The binder covered a patch of strands and loops on a TGF-beta family domain protein from a perciform fish. A tryptophan and a methionine lay in this surface, along with a stretch of aliphatic side chains, exposed backbone groups and several charged loop residues.

Target sequence: MQEEDIQQSRWRRSPRDPNSPRTSRRNRKKTKSSRDCHLERREMRVRDLGLGYDSDEIVLFKYCVGTCHSARKNYDLALKALMDNGSISDKRVSSHPCCRPTRYETVSFMDTQTTWQTIRWLSAANCSCVG

The starting design was a nanobody: QVQLVESGGGLVQAGGSLRLSCAASGYTDSIEIMGWFRQAPGKEREGVAAMNSETGSILYADSVKGRFTISRDKGKNTVYLQMDSLKPEDTATYYCAALVRIDPEDLEEHWGQGTQVTVSS

This is the structural model for those sequences.
Amino acid sequence: MQEEDIQQSRWRRSPRDPNSPRTSRRNRKKTKSSRDCHLERREMRVRDLGLGYDSDEIVLFKYCVGTCHSARKNYDLALKALMDNGSISDKRVSSHPCCRPTRYETVSFMDTQTTWQTIRWLSAANCSCVG
Amino acid sequence: QVQLVESGGGLVQAGGSLRLSCAASGYTDSIEIMGWFRQAPGKEREGVAAMNSETGSILYADSVKGRFTISRDKGKNTVYLQMDSLKPEDTATYYCAALVRIDPEDLEEHWGQGTQVTVSS
């Protein structure tokens, strides 16, 4: 519980809910780390990428996973409060920061006709909370 | 820069074997695919075998499956092509090639100078 030095999460509501017990100092440990925005990778068959390639070659697909709750700013908190009290309709409001790449990688493979093929902007080069 | 040097070509009788080597030097950690191509006189260059460094995936041209094996020396960035049961139609200049990542969006092709393989009847 702590952590707080500051503002909103630091400012708005006191640090809260920690629904769990008191843990010692480990309340920001691995569980939080594994749910935060990060890069994951998985080998995938090119034909399964859904981009129209007909190849069984295996490539490494990198993508973003996780939440961005800790990246919320006063804007996000205020907007939620105004939507909750009805001052702003929540229809079509774009909501939270999202875990997304800000840079992409090109991925290449040799196809079954022994030609290099290149898929631009396929994999995530990084993952960040944007928005 | 990545540099590729092939070796191991030569003259061999049909049914024989040769082993080609391609040693990569320079910024080799950025090599993502290495492979072999060949070009016979009067024909277009064609791929023979390739190995993806990130996934270990290997692909062979249909004309060499079962006869050629691509492999890699783990600590040296050297790729080999073991060619068995050679036929006269395998006669060609064999080139080592690599796709090298220079930044997240760009891969460059690098080619060796080629080594001649001649298979006599």

Numbering is sequential along each chain and follows no antibody scheme. At the start, the binder's CDR2 lay against target residues Glu57 to Leu60, CDR3 ran along the target loop around Thr106, and side chains from all three CDRs and the framework met target Trp116. Every structure and effect reported here came from prediction, not measurement. Each candidate was built on, and compared with, the best design so far, called the reference.

The first candidate carried Glu109→Ile in CDR3, where the glutamate had rested against target Trp116. Predicted affinity showed no real departure from the reference. Isoleucine met the same ring, so a more hydrophobic partner there seemed to add little alone, and it was set aside.

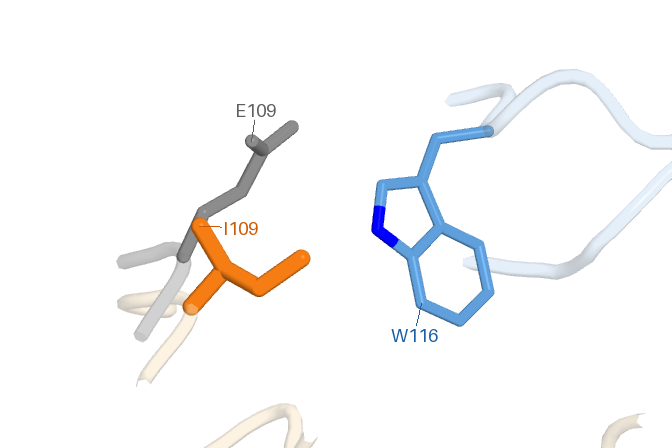
Glu109→Ile beside target Trp116, with the old side chain in gray, the new one in orange and the target in blue. Dashes in these pictures mark polar contacts in a single prediction; a bond that most other predictions lack is treated as absent in the text.

Ala98→Ile and Pro104→Asp were paired in CDR3. Ala98 had no steady contact, while Pro104 touched target Arg103, Glu105 and Ala125 and shared a backbone hydrogen bond with Thr106. When the pair was introduced, the modelled complex was about as tight as before. Ile98 stayed clear of the target. Asp104 kept the backbone bond and formed a salt bridge with target Arg103, but repulsion from nearby target Glu105 may have offset it. The reference stood.

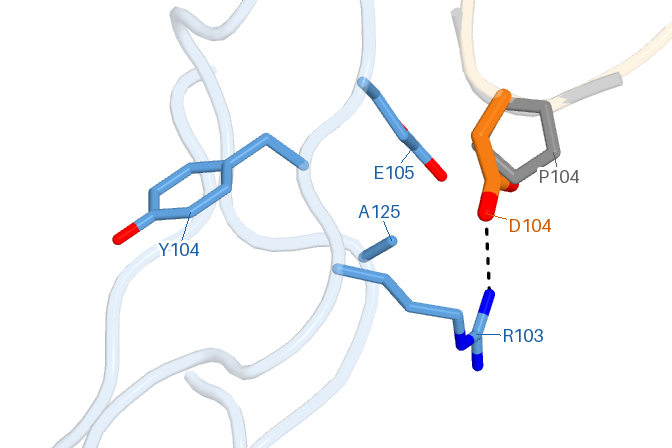
Pro104→Asp with target Arg103, Tyr104, Glu105 and Ala125.

Ala98→Ile was then tried alone, again replacing an alanine with no lasting target contact. With this substitution, the complex was expected to be about as stable as before. The larger side chain found no partner on the target either, and it was not adopted.

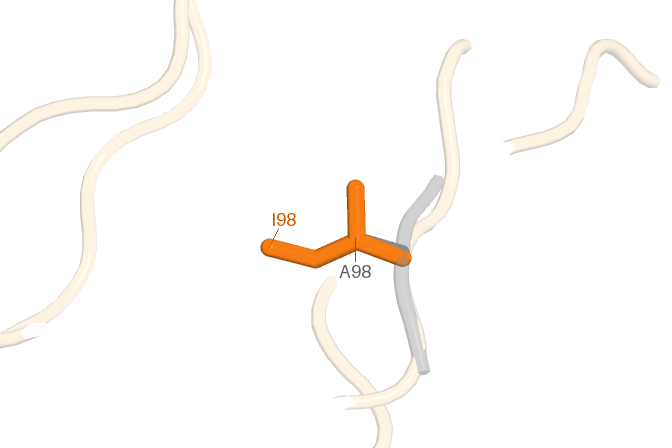
Ala98→Ile, with no target residue near enough to be drawn.

Ile33→Phe in CDR1, Asn52→Phe in CDR2 and Leu107→Pro in CDR3 came together. Ile33 had lain against target Ser108 and Trp116, Asn52 had grazed Glu57, Ile58 and Ser108, and Leu107 had touched Ser108. The predicted affinity trailed that of the reference by a wide margin, and the binder could not be placed reliably. The rings may have crowded the interface, or proline may have distorted CDR3, but the effects could not be separated.

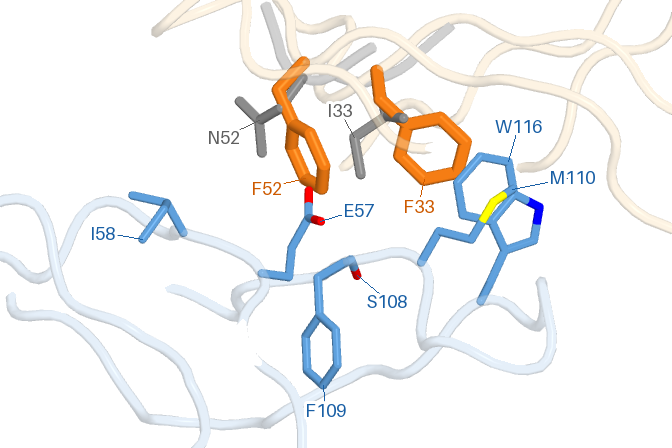
Ile33→Phe and Asn52→Phe laid onto the earlier pose, near target Glu57, Ile58, Ser108 and Trp116.

Another candidate combined Thr55→Tyr in CDR2 with Arg101→Glu and Pro104→Phe in CDR3. Thr55 had nestled among target Glu43, Ile58, Val59 and Leu60, hydrogen bonding to the Ile58 backbone. Arg101 and Pro104 had both bonded to the backbone of target Thr106. Against the target, this form was predicted to perform far worse than the reference. No dependable binding geometry emerged. Added bulk and a charge reversal could have disturbed both sites, though no single substitution could be blamed.

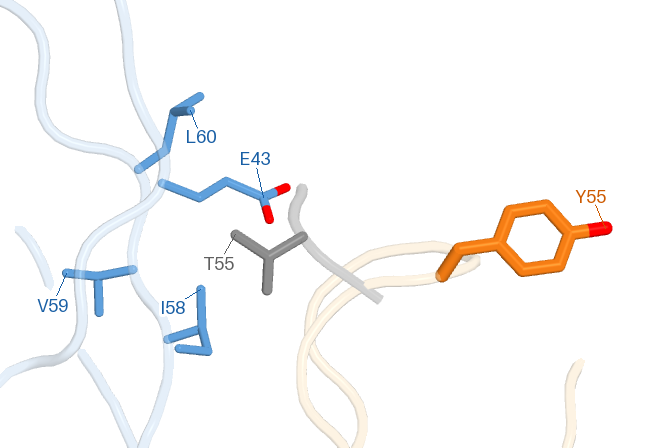
Thr55→Tyr laid onto the earlier pose, among target Glu43, Ile58, Val59 and Leu60.

Ser57→Phe in CDR2 was joined by Pro104→Asp and Leu107→Phe. Ser57 had hydrogen bonded to target Glu57 and touched Ile58, while the proline lay by target Arg103 and the leucine by Ser108. The variant was predicted to associate about as readily as the reference. Phe57 covered target Asp56, Glu57 and Ile58, and Phe107 reached Thr106, Ser108 and Thr118. Asp104 again paired with target Arg103, and binder Glu105 gained a salt bridge to target Arg120. The rings seemed to fit, but the extra contacts brought no net benefit and the reference remained.

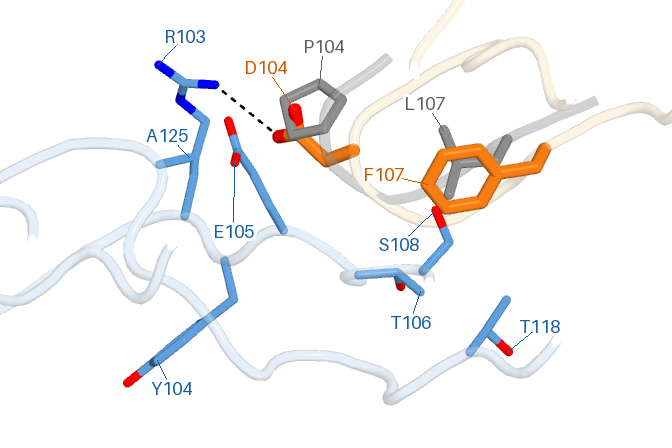
Pro104→Asp and Leu107→Phe with target Arg103, Glu105, Thr106, Ser108 and Thr118.

Ile33→Thr and Thr55→Asn altered the residues that had met target Ser108 and Trp116 and the Ile58 to Leu60 stretch, respectively. Computed affinity declined from the reference, and the pose was uncertain. Threonine offers less hydrophobic surface than isoleucine, and asparagine lacks threonine's methyl group, so either substitution might have loosened the packing.

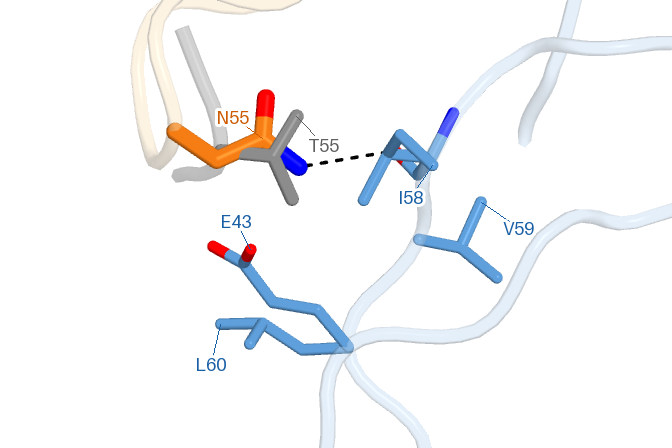
Thr55→Asn with target Glu43, Ile58, Val59 and Leu60.

Arg101→Ile replaced the CDR3 arginine that had hydrogen bonded to the backbone of target Thr106. When it was introduced, the predicted complex was far weaker, with no trustworthy placement. This single substitution showed that the position mattered. An isoleucine side chain cannot donate a hydrogen bond, which was a likely cause, though the arginine may also have supported the loop's shape.

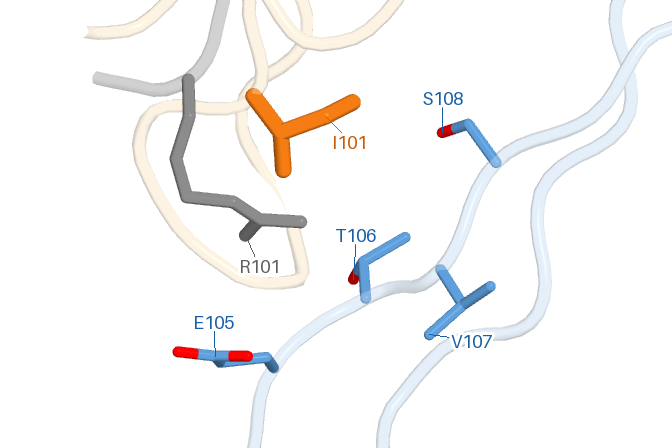
Arg101→Ile with target Glu105, Thr106, Val107 and Ser108.

Glu54→Asp in CDR2 was combined with Pro104→Asp and Glu109→Ile. The old residues had touched target Leu60, the Arg103 loop and Trp116, respectively. Once the binder acquired all three, the complex was expected to be more stable, and this candidate became the reference. Asp54 only brushed Leu60, Asp104 formed its salt bridge with Arg103, and Ile109 lay on Trp116. Binder Leu107 also gained contact with target Thr106. The substitutions at 104 and 109 had appeared in neutral candidates, but Asp54 was never tested alone, so the gain could be assigned only to the set.

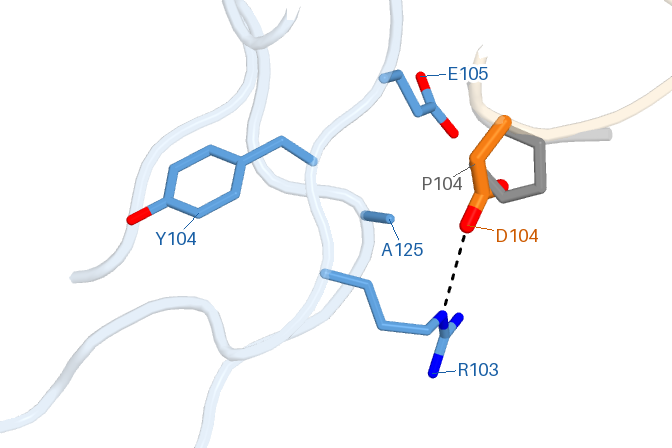
Pro104→Asp beside target Arg103, Tyr104, Glu105 and Ala125.

Ile33→Arg and Ser57→Tyr followed. In the new reference, Ile33 had touched target Phe109 and Trp116, and Ser57 had hydrogen bonded to target Glu57 and the Ile58 backbone. The predicted affinity conferred by the pair exceeded that of the reference, and both were carried forward. Arg33 kept the aromatic contacts, formed a salt bridge with target Glu57 and hydrogen bonded to the side chain and backbone of Ser108. Tyr57 lay over target Asp56 and Glu57. Binder Ala50 and Ala97 gained contact with Trp116, while Phe37 lost target Met110 and Leu107 lost Thr106. Arginine's long stem and charged tip plausibly suited this mixed site, although its share of the gain was not isolated.

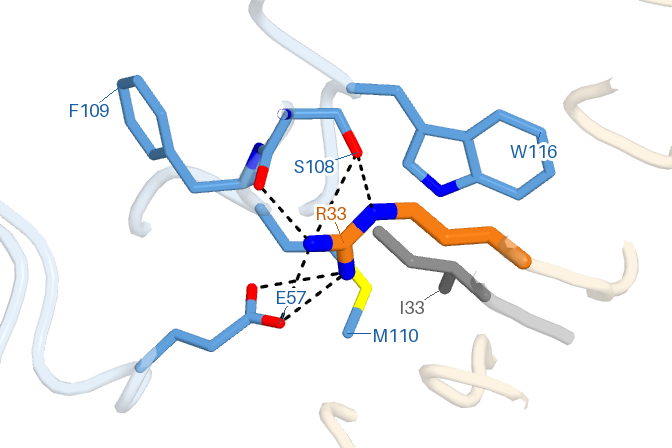
Ile33→Arg with target Glu57, Ser108, Phe109, Met110 and Trp116.

Arg33→Trp and Gly35→Ile in CDR1 were tried with Tyr57→Lys. Arg33 had held the network just described, Gly35 had only skimmed target Trp116, and Tyr57 had covered Asp56 and Glu57. This form performed far worse than the reference in prediction, and its position on the target was unresolved. Loss of the arginine's polar bonds and crowding near Trp116 were both plausible causes, and the lysine could also have contributed.

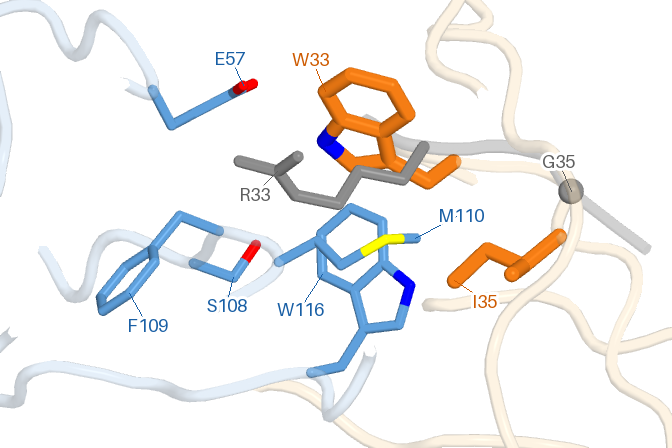
Arg33→Trp and Gly35→Ile with target Glu57, Ser108, Phe109, Met110 and Trp116.

Asp104→Glu lengthened the CDR3 side chain that had paired with target Arg103 beside target Glu105. The variant was expected to associate about as readily as the reference. Glu104 preserved the salt bridge and backbone bond and reached target Ala125, while binder Glu105 lost its hydrogen bond to target Trp121. Either acid apparently fitted, and aspartate stayed.

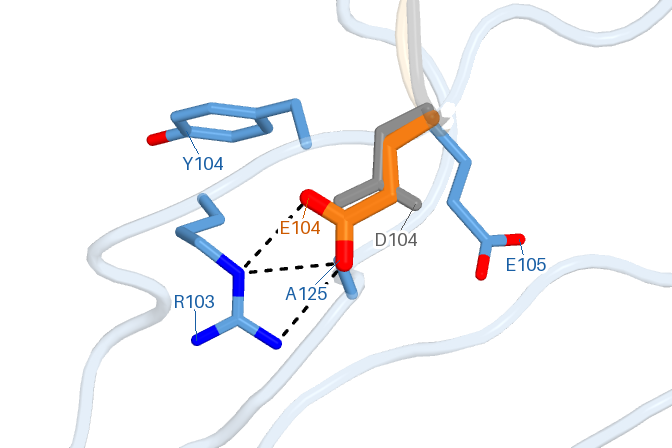
Asp104→Glu with target Arg103, Tyr104, Glu105 and Ala125.

Ala50→Thr changed a CDR2 residue lying against target Met110 and Trp116. Computed affinity was essentially level with the reference. Threonine kept both contacts, and binder Glu105 and Leu107 settled against target Trp121 and Thr106, respectively. There seemed to be room for a slightly larger residue but no reward, so alanine was retained.

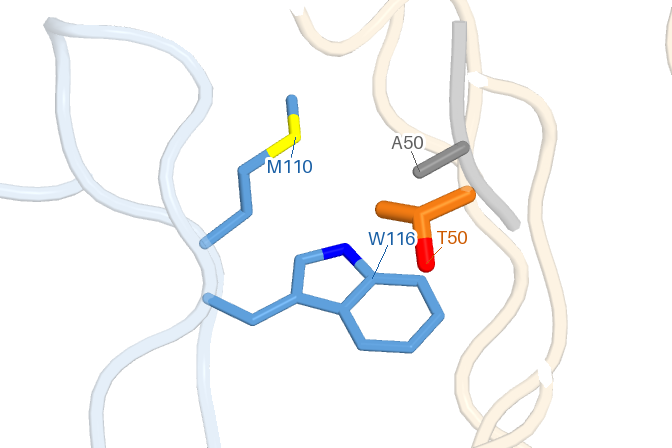
Ala50→Thr with target Met110 and Trp116.

Ala50→Lys came with Ala97→Thr and Glu105→Trp in CDR3. Both alanines had touched target Trp116, with Ala50 also meeting Met110, and binder Glu105 had hydrogen bonded to target Thr106 and Trp121. When these were introduced, the modelled complex was far weaker. Lys50 kept Met110 and bonded to the backbone of target Asp111, but neither it nor Thr97 held Trp116. Trp105 kept the Thr106 bond and lay against target Arg120 and Trp121. Binder Asn52 gained a bond to the target Ile58 backbone, while framework Gly47 lost its bond to target Thr114. Disruption around Trp116 may have outweighed the new contacts.

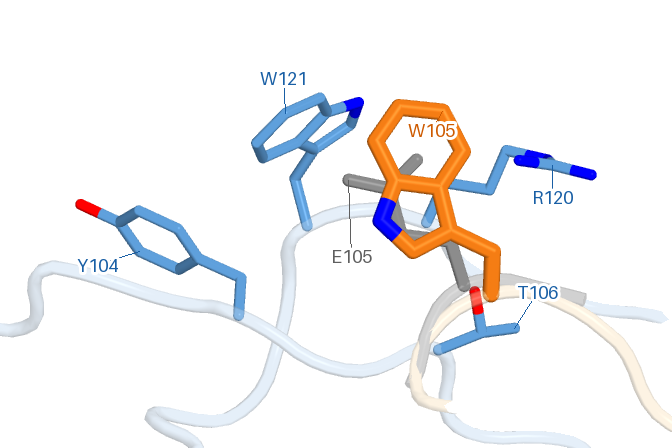
Binder Glu105→Trp with target Tyr104, Thr106, Arg120 and Trp121.

Ala98→Ile was tried on the current reference, in which the alanine made glancing contact with target Trp116. With the isoleucine in place, the complex was predicted to be more stable, and the substitution was kept. Ile98 still only grazed Trp116, although binder Leu107 regained target Thr106. These contacts did not readily explain the gain. Since the same substitution had been neutral in the starting design, it may have acted on CDR3's shape in a way that depended on the intervening changes.

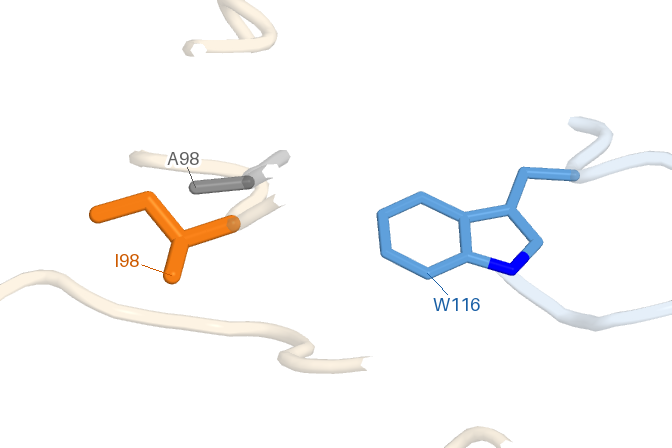
Ala98→Ile near target Trp116.

That candidate was the best overall, carrying Ile33→Arg, Glu54→Asp, Ser57→Tyr, Ala98→Ile, Pro104→Asp and Glu109→Ile. It was predicted to bind far better than the starting design, with moderate confidence in its modelled interface.

Final sequence: QVQLVESGGGLVQAGGSLRLSCAASGYTDSIERMGWFRQAPGKEREGVAAMNSDTGYILYADSVKGRFTISRDKGKNTVYLQMDSLKPEDTATYYCAILVRIDDEDLEIHWGQGTQVTVSS

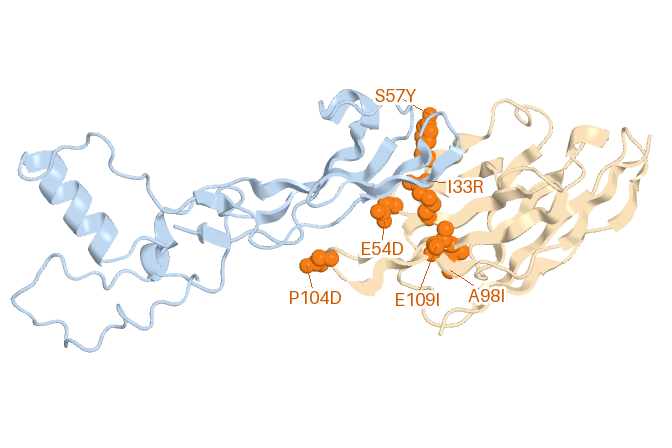
The whole final complex, with the target in pale blue, the binder in pale orange and the side chains that differ from the start as orange spheres.

The predictions favored a binder that surrounded target Trp116 with nonpolar side chains, here Phe37, Ala50, Ala97, Leu99 and Ile109, and held the target backbone through Thr55 at Ile58 and Arg101 at Thr106. The favored combinations put arginine at binder position 33, spanning target Glu57, Ser108 and the aromatic residues, tyrosine at 57, aspartate at 54, and an acid of either length at 104, facing target Arg103. Isoleucine at 98 helped only in the later background, so neutral substitutions were worth revisiting.

The clearest thing to avoid was replacing binder Arg101. On the less direct evidence of combined substitutions, the predictions also disfavored aromatic residues or threonine at 33, replacement of Thr55, bulk at 35 or 52, lysine at 50 and proline at 107.